Client: My target is a bacterial anti-sigma factor antagonist: MTNYQSRLRIKKVDDVTRVEFIDRNILDEGNIQAIGEEITDLIDQETVPKLLISFANVDHLSSSALGTLITISRRVKNRGGELRLSDIDPQIYDVFVITRLNKIFDIHETSEDAIKSFQA

My starting design is an 84-residue minibinder: RKLTFEEKEEYYDRKLSEDLKEYAEELAKDLLRNENFDVDELFKYVPDNLSEDQKELFFRYFVYYLMKKLAELEAEERRRRRRR

Co-folded model of the target and the binder:
């Protein structure tokens, strides 16, 4: 089982869990369900999770993906943690803006900026 | 593979009660109609008595409906501009 284990690339940077998507096809319903479960497991492993989700490899954002992001944000906040999003392509960022859901997410241009923001 | 609108409608018909779908739809309409809608408090609009799985389905349906309505409004605006 080699290829399916790598839907997410996960790296700890200090106390921040950085998540990247390996599969450009995150938009498929099957993919978002599995990815949501993996991220939920990461959240549940920490008492006070600090989570960064990078969109560097993402070229489309479905309604299901965005709804799952809302759930992830809620779950992190319920544990007293913090969530950051980064590396969002301008066309994808427009989806957050037209839905006004950019207001509930702390969005940074780069992963480096997002990681620094946890230290404020 | 992306689901059609019909396939998504059937999925949510099976997974959410009619009352929950109507509530999510009303919430999405309020967001669209009311520039003062408090998006920062979105998490508080989900009914507390739902299981965590149902809360996720509620938000996924809410966003689905919201994006569907935005696409419909955009299409209507394009038709109005062509008629002018």
């Amino acid at each position: 089982m080699t290829n399916y284990q790598s839907r997410l690339r996960i790296k700890k940077v200090d106390d921040v869990t950085r998540v990247e998507f390996i599969d450009r096809n995150i938009l498929d319903e099957g993919n978002i369900q599995a990815i949501g479960e993996e991220i939920t497991d990461l959240i549940d492993q920490e008492t006070v999770p600090k989570l960064l989700i990078s969109f560097a490899n993402v070229d489309h954002l479905s309604s299901s993906a965005l709804g799952t992001l809302i759930t992830i944000s809620r779950r992190v906040k319920n544990r007293g943690g913090e969530l950051r999003l980064s590396d969002i392509d301008p066309q994808i960022y427009d989806v957050f803006v037209i839905t006004r859901l950019n207001k509930i997410f702390d969005i940074h241009e780069t992963s480096e900026d997002a990681i620094k923001s946890f230290q404020a | 593979r992306k689901l059609t609108f019909e396939e998504k409608e059937e999925y949510y018909d099976r997974k959410l009660s009619e009352d929950l779908k109507e509530y999510a739809e009303e919430l999405a309409k309020d967001l669209l109609r009311n520039e003062n809608f408090d998006v920062d408090e979105l998490f508080k609009y989900v009914p507390d008595n739902l299981s965590e799985d149902q809360k996720e389905l509620f938000f996924r349906y809410f966003v689905y409906y919201l994006m569907k309505k935005l696409a419909e409004l955009e299409a209507e605006e394009r038709r109005r501009r062509r008629r002018r």

Where does it sit?

Consultant: It covers a mostly helical site. Binder helices 3 and 4 lie against the target stretch from S63 to K77, including hydrophobic I70 and positively charged R74. Helix 4 also reaches target I98 and T99, while helix 2 and the following loop meet target R100. All structures and binding effects here are computed rather than measured, and may be mistaken.

Client: What do the binder mutations V39R and R60K do together?

Consultant: This design ranks better and becomes the working design. In helix 3, R39 trades valine's contacts with target R100 and K103 for target K77 and I104. In helix 4, K60 preserves the salt bridge to target E29 and adds a hydrogen bond to target S64. Either mutation could be responsible.

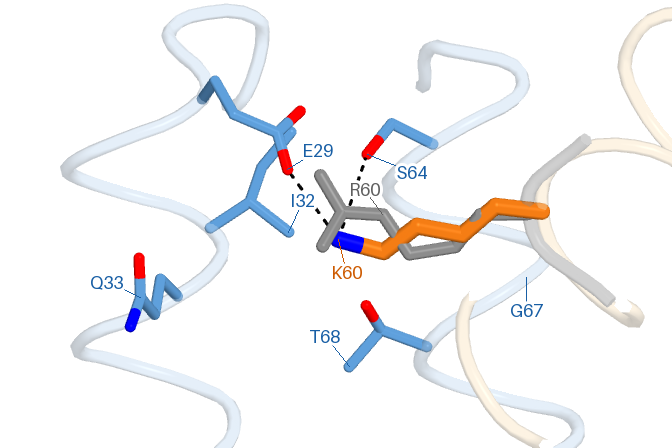
R60K near target E29, S64 and G67, with the old side chain gray, the new one orange and target residues blue. In every panel, a dashed line is a polar contact in that particular model; the description keeps to bonds found in a majority of the models.

Client: What about F62Q on that background?

Consultant: It is computed to be strongly unfavorable. F62 in helix 4 rests against target I70, and with glutamine no reliable complex emerges. A polar amide probably cannot replace the ring's hydrophobic packing.

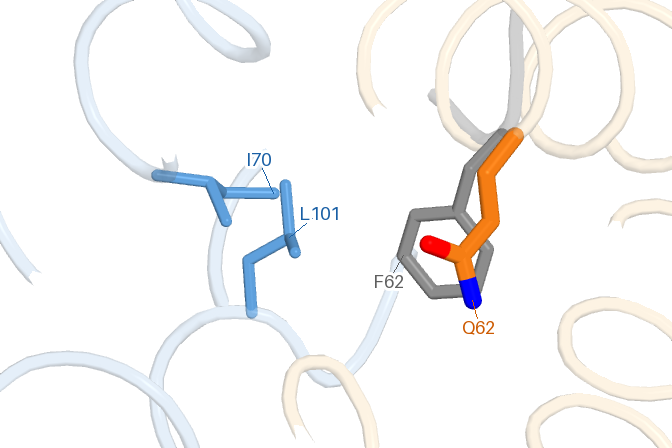
F62Q laid onto the earlier design's pose, with target I70 and L101.

Client: And L32F with L70F?

Consultant: The pair ranks worse. In helix 2, L32 only grazes the target, whereas F32 leans on target R100. In helix 4, F70 keeps leucine's contact with target I98 but loses target T99. The rings may fit poorly, though their effects cannot be separated.

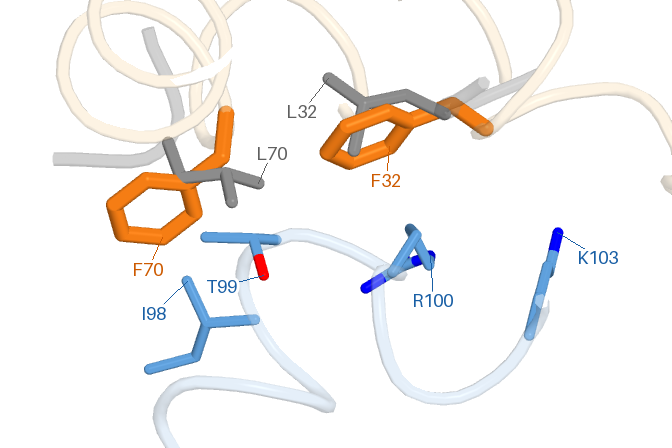
L32F and L70F beside target I98, T99, R100 and K103.

Client: How does F43Y with L70I fare?

Consultant: The predicted effect is strongly negative, leaving the binder's placement uncertain. F43 in helix 3 nestles among target I70, S73, R74 and K77, where an added hydroxyl might be hard to accommodate. Isoleucine's different branching could also disturb packing against target I98 and T99.

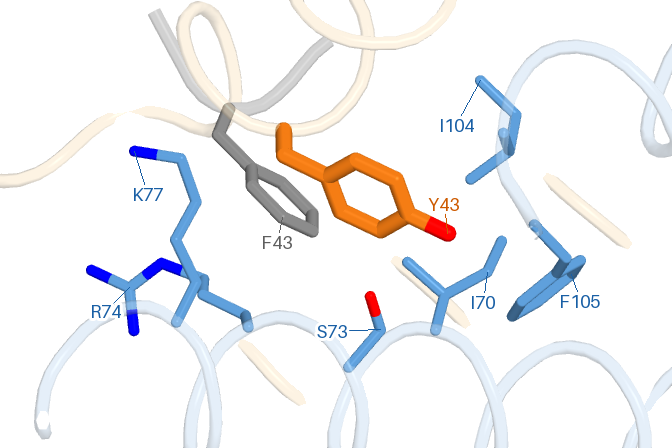
F43Y laid onto the earlier design's pose, among target I70, S73, R74 and K77.

Client: What if R39V restores the original valine?

Consultant: That design is predicted to bind more weakly. V39 returns to target R100 and K103 and keeps target I104, but loses target K77. Binder L42 also leaves target I104. This isolates a benefit from arginine, perhaps because its long side chain seats helix 3 better, so R39 stays.

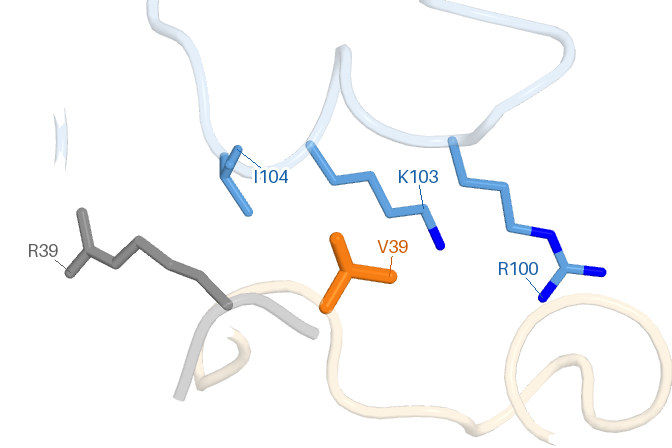
R39V with the old binder laid onto the new pose, near target R100, K103 and I104.

Client: What happens with F37R?

Consultant: It ranks far worse. Loop residue F37 makes a backbone hydrogen bond with target K103, and the mutant has no dependable docking arrangement. The ring may support the loop's shape, or arginine may repel that lysine.

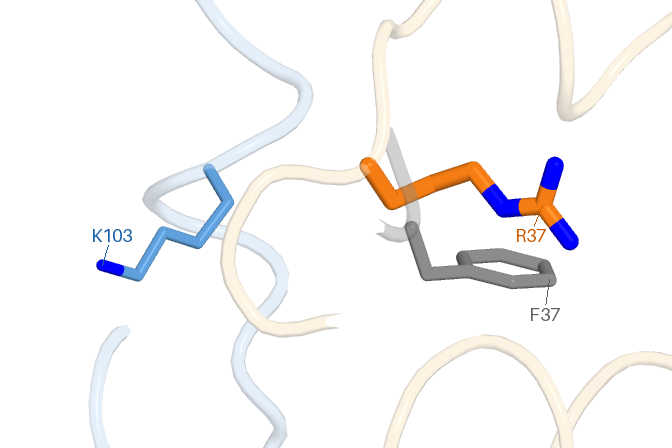
F37R beside target K103.

Client: How about V63I plus L70A?

Consultant: Together they are predicted to be highly deleterious. In helix 4, I63 keeps valine's contacts with target S63, L66 and L101 and adds target G67 and I70. A70 still touches target I98 and T99. Isoleucine may crowd the interface, or alanine may bury too little surface; extra contacts need not mean a better fit.

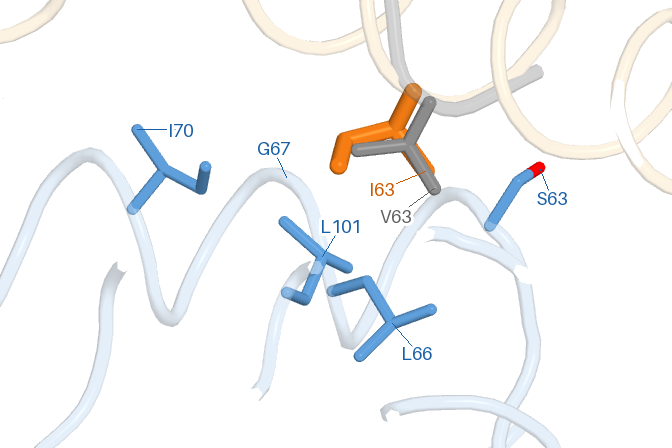
V63I among target S63, L66, G67, I70 and L101.

Client: And E35Y combined with F43Y?

Consultant: This design ranks far worse, with no trustworthy model of the complex. Beforehand, loop residue E35 has a backbone hydrogen bond to target K103, and F43 lies against the target's I70 helix. Both designs containing Y43 fare badly, which casts suspicion on its hydroxyl, but neither isolates it.

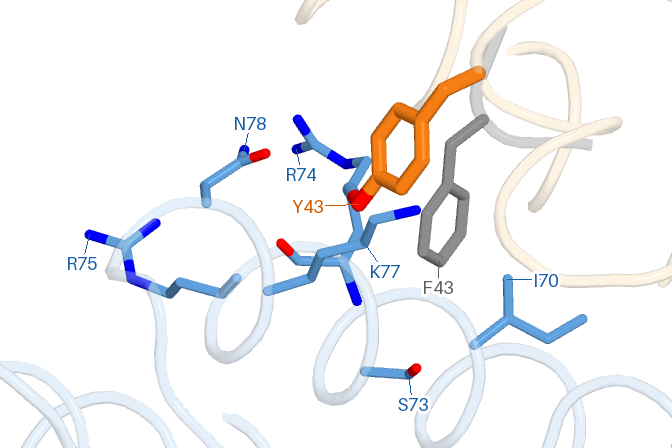
F43Y near target I70, S73, R74 and K77.

Client: What does D38G do?

Consultant: It is predicted to bind more tightly, and joins V39R and R60K in the working design. Either residue at this loop position only skims target K103 and I104. However, binder L31 gains packing against both and a backbone hydrogen bond to target K103, while binder E35 loses its own. Glycine's flexibility may let the loop and helix 2 settle differently.

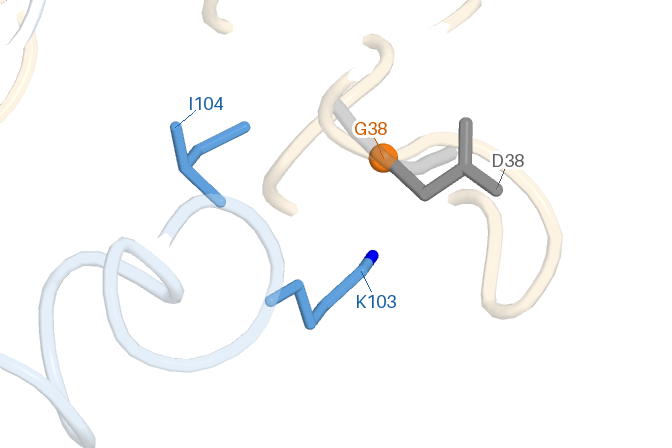
D38G near target K103 and I104.

Client: From there, what about L31M and K68M?

Consultant: The combination is computed to be very unfavorable. M31 in helix 2 keeps target R100 and I104 but exchanges target K103 for L101. Binder N34 and F37 also lose their backbone hydrogen bonds to target K103. Binder position 68, in helix 4, has no persistent target contact either way.

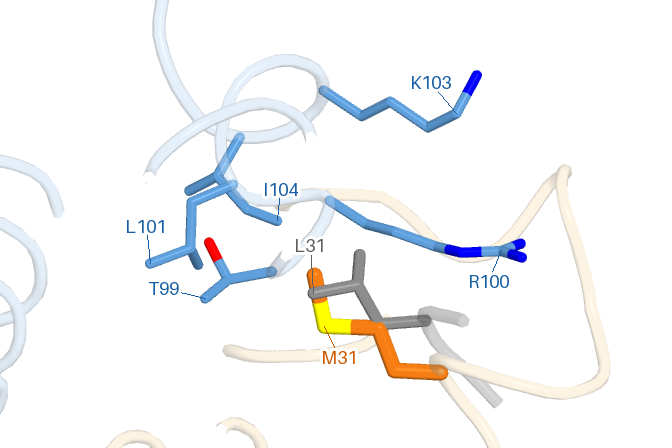
L31M, from the design with K68M, near target R100, L101, K103 and I104.

Client: And L31M alone?

Consultant: It ranks worse. M31 touches target R100 and L101, and the backbone bonds to target K103 again disappear. Branched leucine may hold this region in place better than flexible methionine. The milder setback suggests K68M adds a cost that its contacts do not explain.

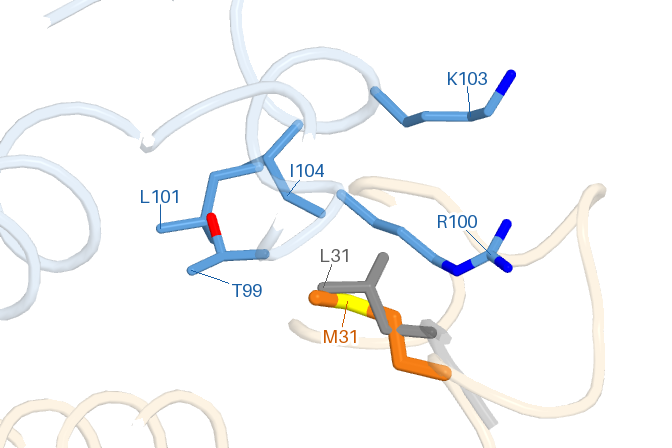
L31M near target R100, L101, K103 and I104.

Client: What if L31M is paired with F59Y?

Consultant: The predicted effect is negative. M31 and the loop once more lose their hold on target K103. In helix 4, Y59 retains phenylalanine's contacts with target G67, I70 and R74, so its contribution here is unclear.

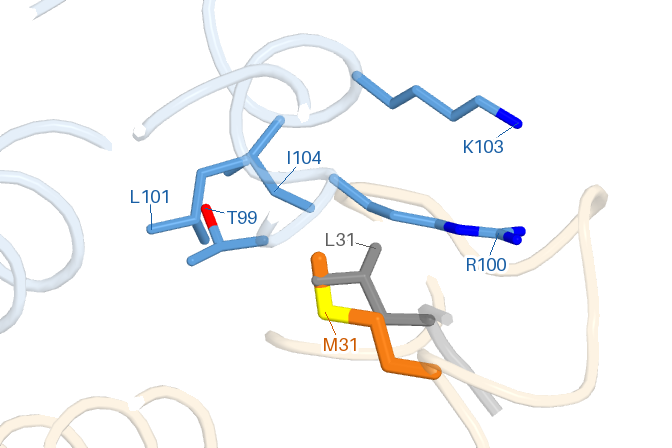
L31M, from the design with F59Y, beside target R100, K103 and I104.

Client: How does F59Y do by itself?

Consultant: It is predicted to be deleterious. Y59 keeps target I70 and R74 but loses target G67, and binder L31 slips off target K103 and I104. The hydroxyl may suit this close-packed spot poorly and shift the binder.

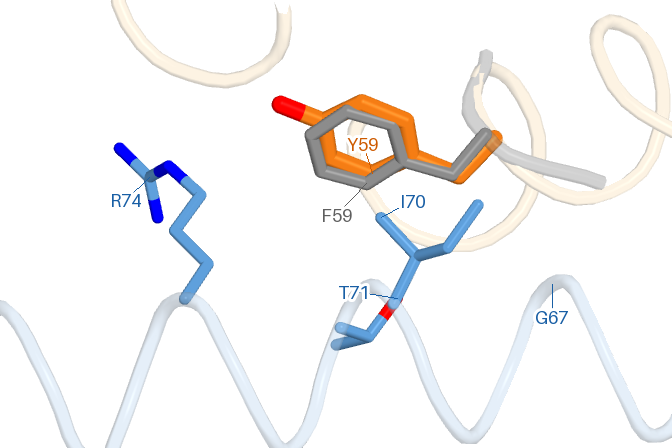
F59Y among target G67, I70, T71 and R74.

Client: What about E35D?

Consultant: It is predicted to be neutral, so the working design keeps E35. Both acidic residues merely brush target K103 from the loop, which may be why shortening the side chain matters little.

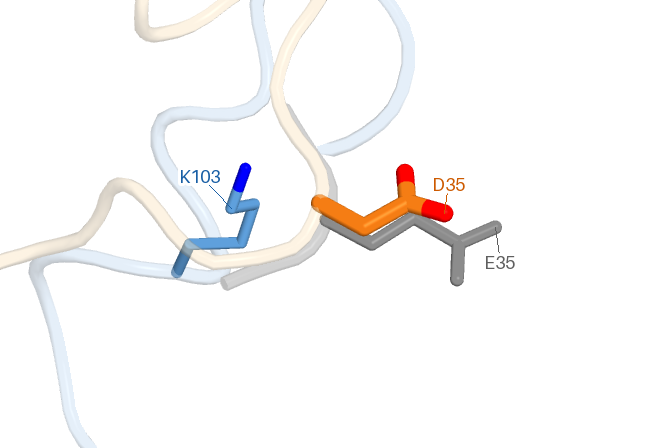
E35D beside target K103.

Client: And F59R?

Consultant: That ranks far worse, and the binder cannot be placed with confidence. Arginine removes the ring covering target G67 and I70 and would put positive charge near target R74. Both changes are plausibly costly.

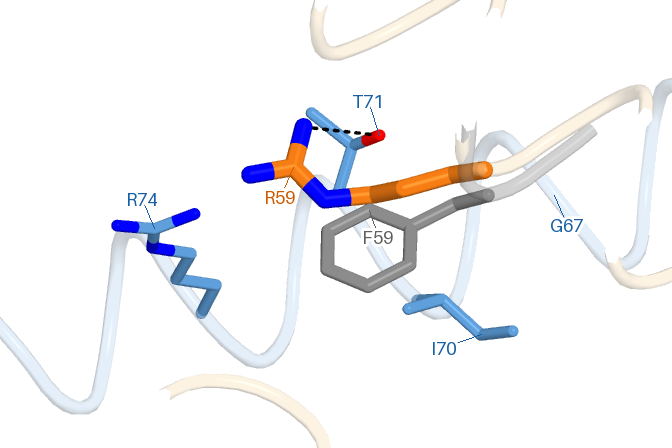
F59R near target G67, I70, T71 and R74.

Client: What comes of E22R with F59Y?

Consultant: The design is predicted to bind more weakly. Neither residue at position 22, in helix 2, consistently reaches the target. Y59 retains target G67, I70 and R74, yet binder L31 again leaves target K103 and I104. Losing G67 therefore cannot explain every tyrosine result.

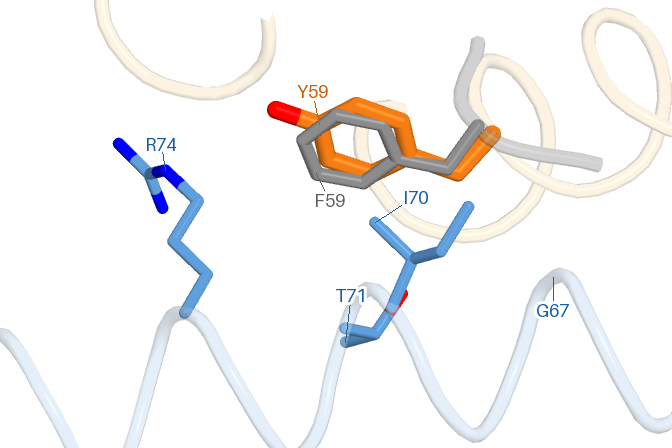
F59Y, from the design with E22R, among target G67, I70, T71 and R74.

Client: How does E52R fare?

Consultant: It is computed to be unfavorable. E52 in helix 4 forms a salt bridge with target R74, whereas R52 sits near positively charged target R75. Binder V46 and K55 also lose their packing against target R74. Replacing attraction with repulsion is the likely cause.

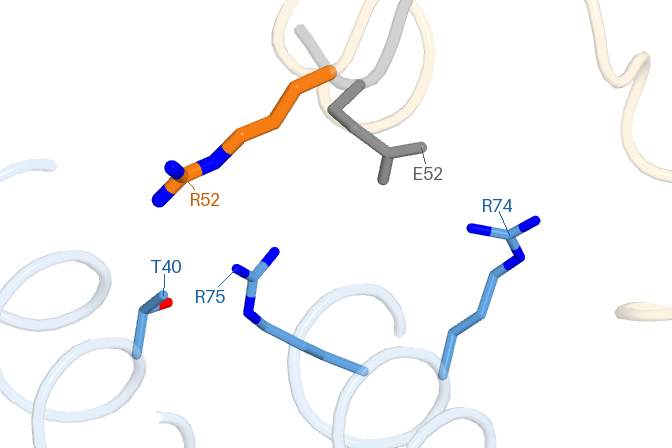
E52R near target T40, R74 and R75.

Client: Which design is best overall?

Consultant: The one carrying D38G, V39R and R60K ranks better than the start and has a confidently predicted interface: RKLTFEEKEEYYDRKLSEDLKEYAEELAKDLLRNENFGRDELFKYVPDNLSEDQKELFFKYFVYYLMKKLAELEAEERRRRRRR

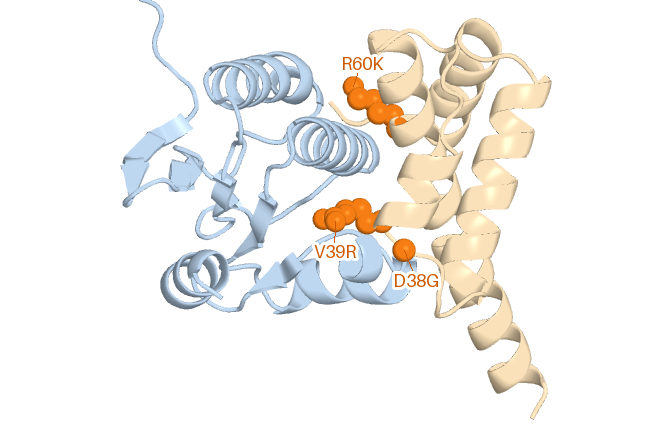
The whole final complex, with the target pale blue, the binder pale orange and side chains that differ from the start as orange spheres.

Client: What does this target want from a binder?

Consultant: The predictions favor phenylalanines at binder positions 43, 59 and 62 around target I70, flanked by aliphatic V63 near target L66 and L70 against target I98. At target K103 and I104, they favor binder L31, a flexible G38 and a long R39, with the loop supplying backbone hydrogen bonds. Acidic E52 complements target R74. Binder K60 hydrogen-bonds to target S64, though its separate benefit is unknown.

They disfavor polar or charged replacements at binder positions 59 and 62, methionine at 31, and arginine at 37 or 52. Changes at 43, 63 and 70 also look risky, but that evidence comes only from paired mutations.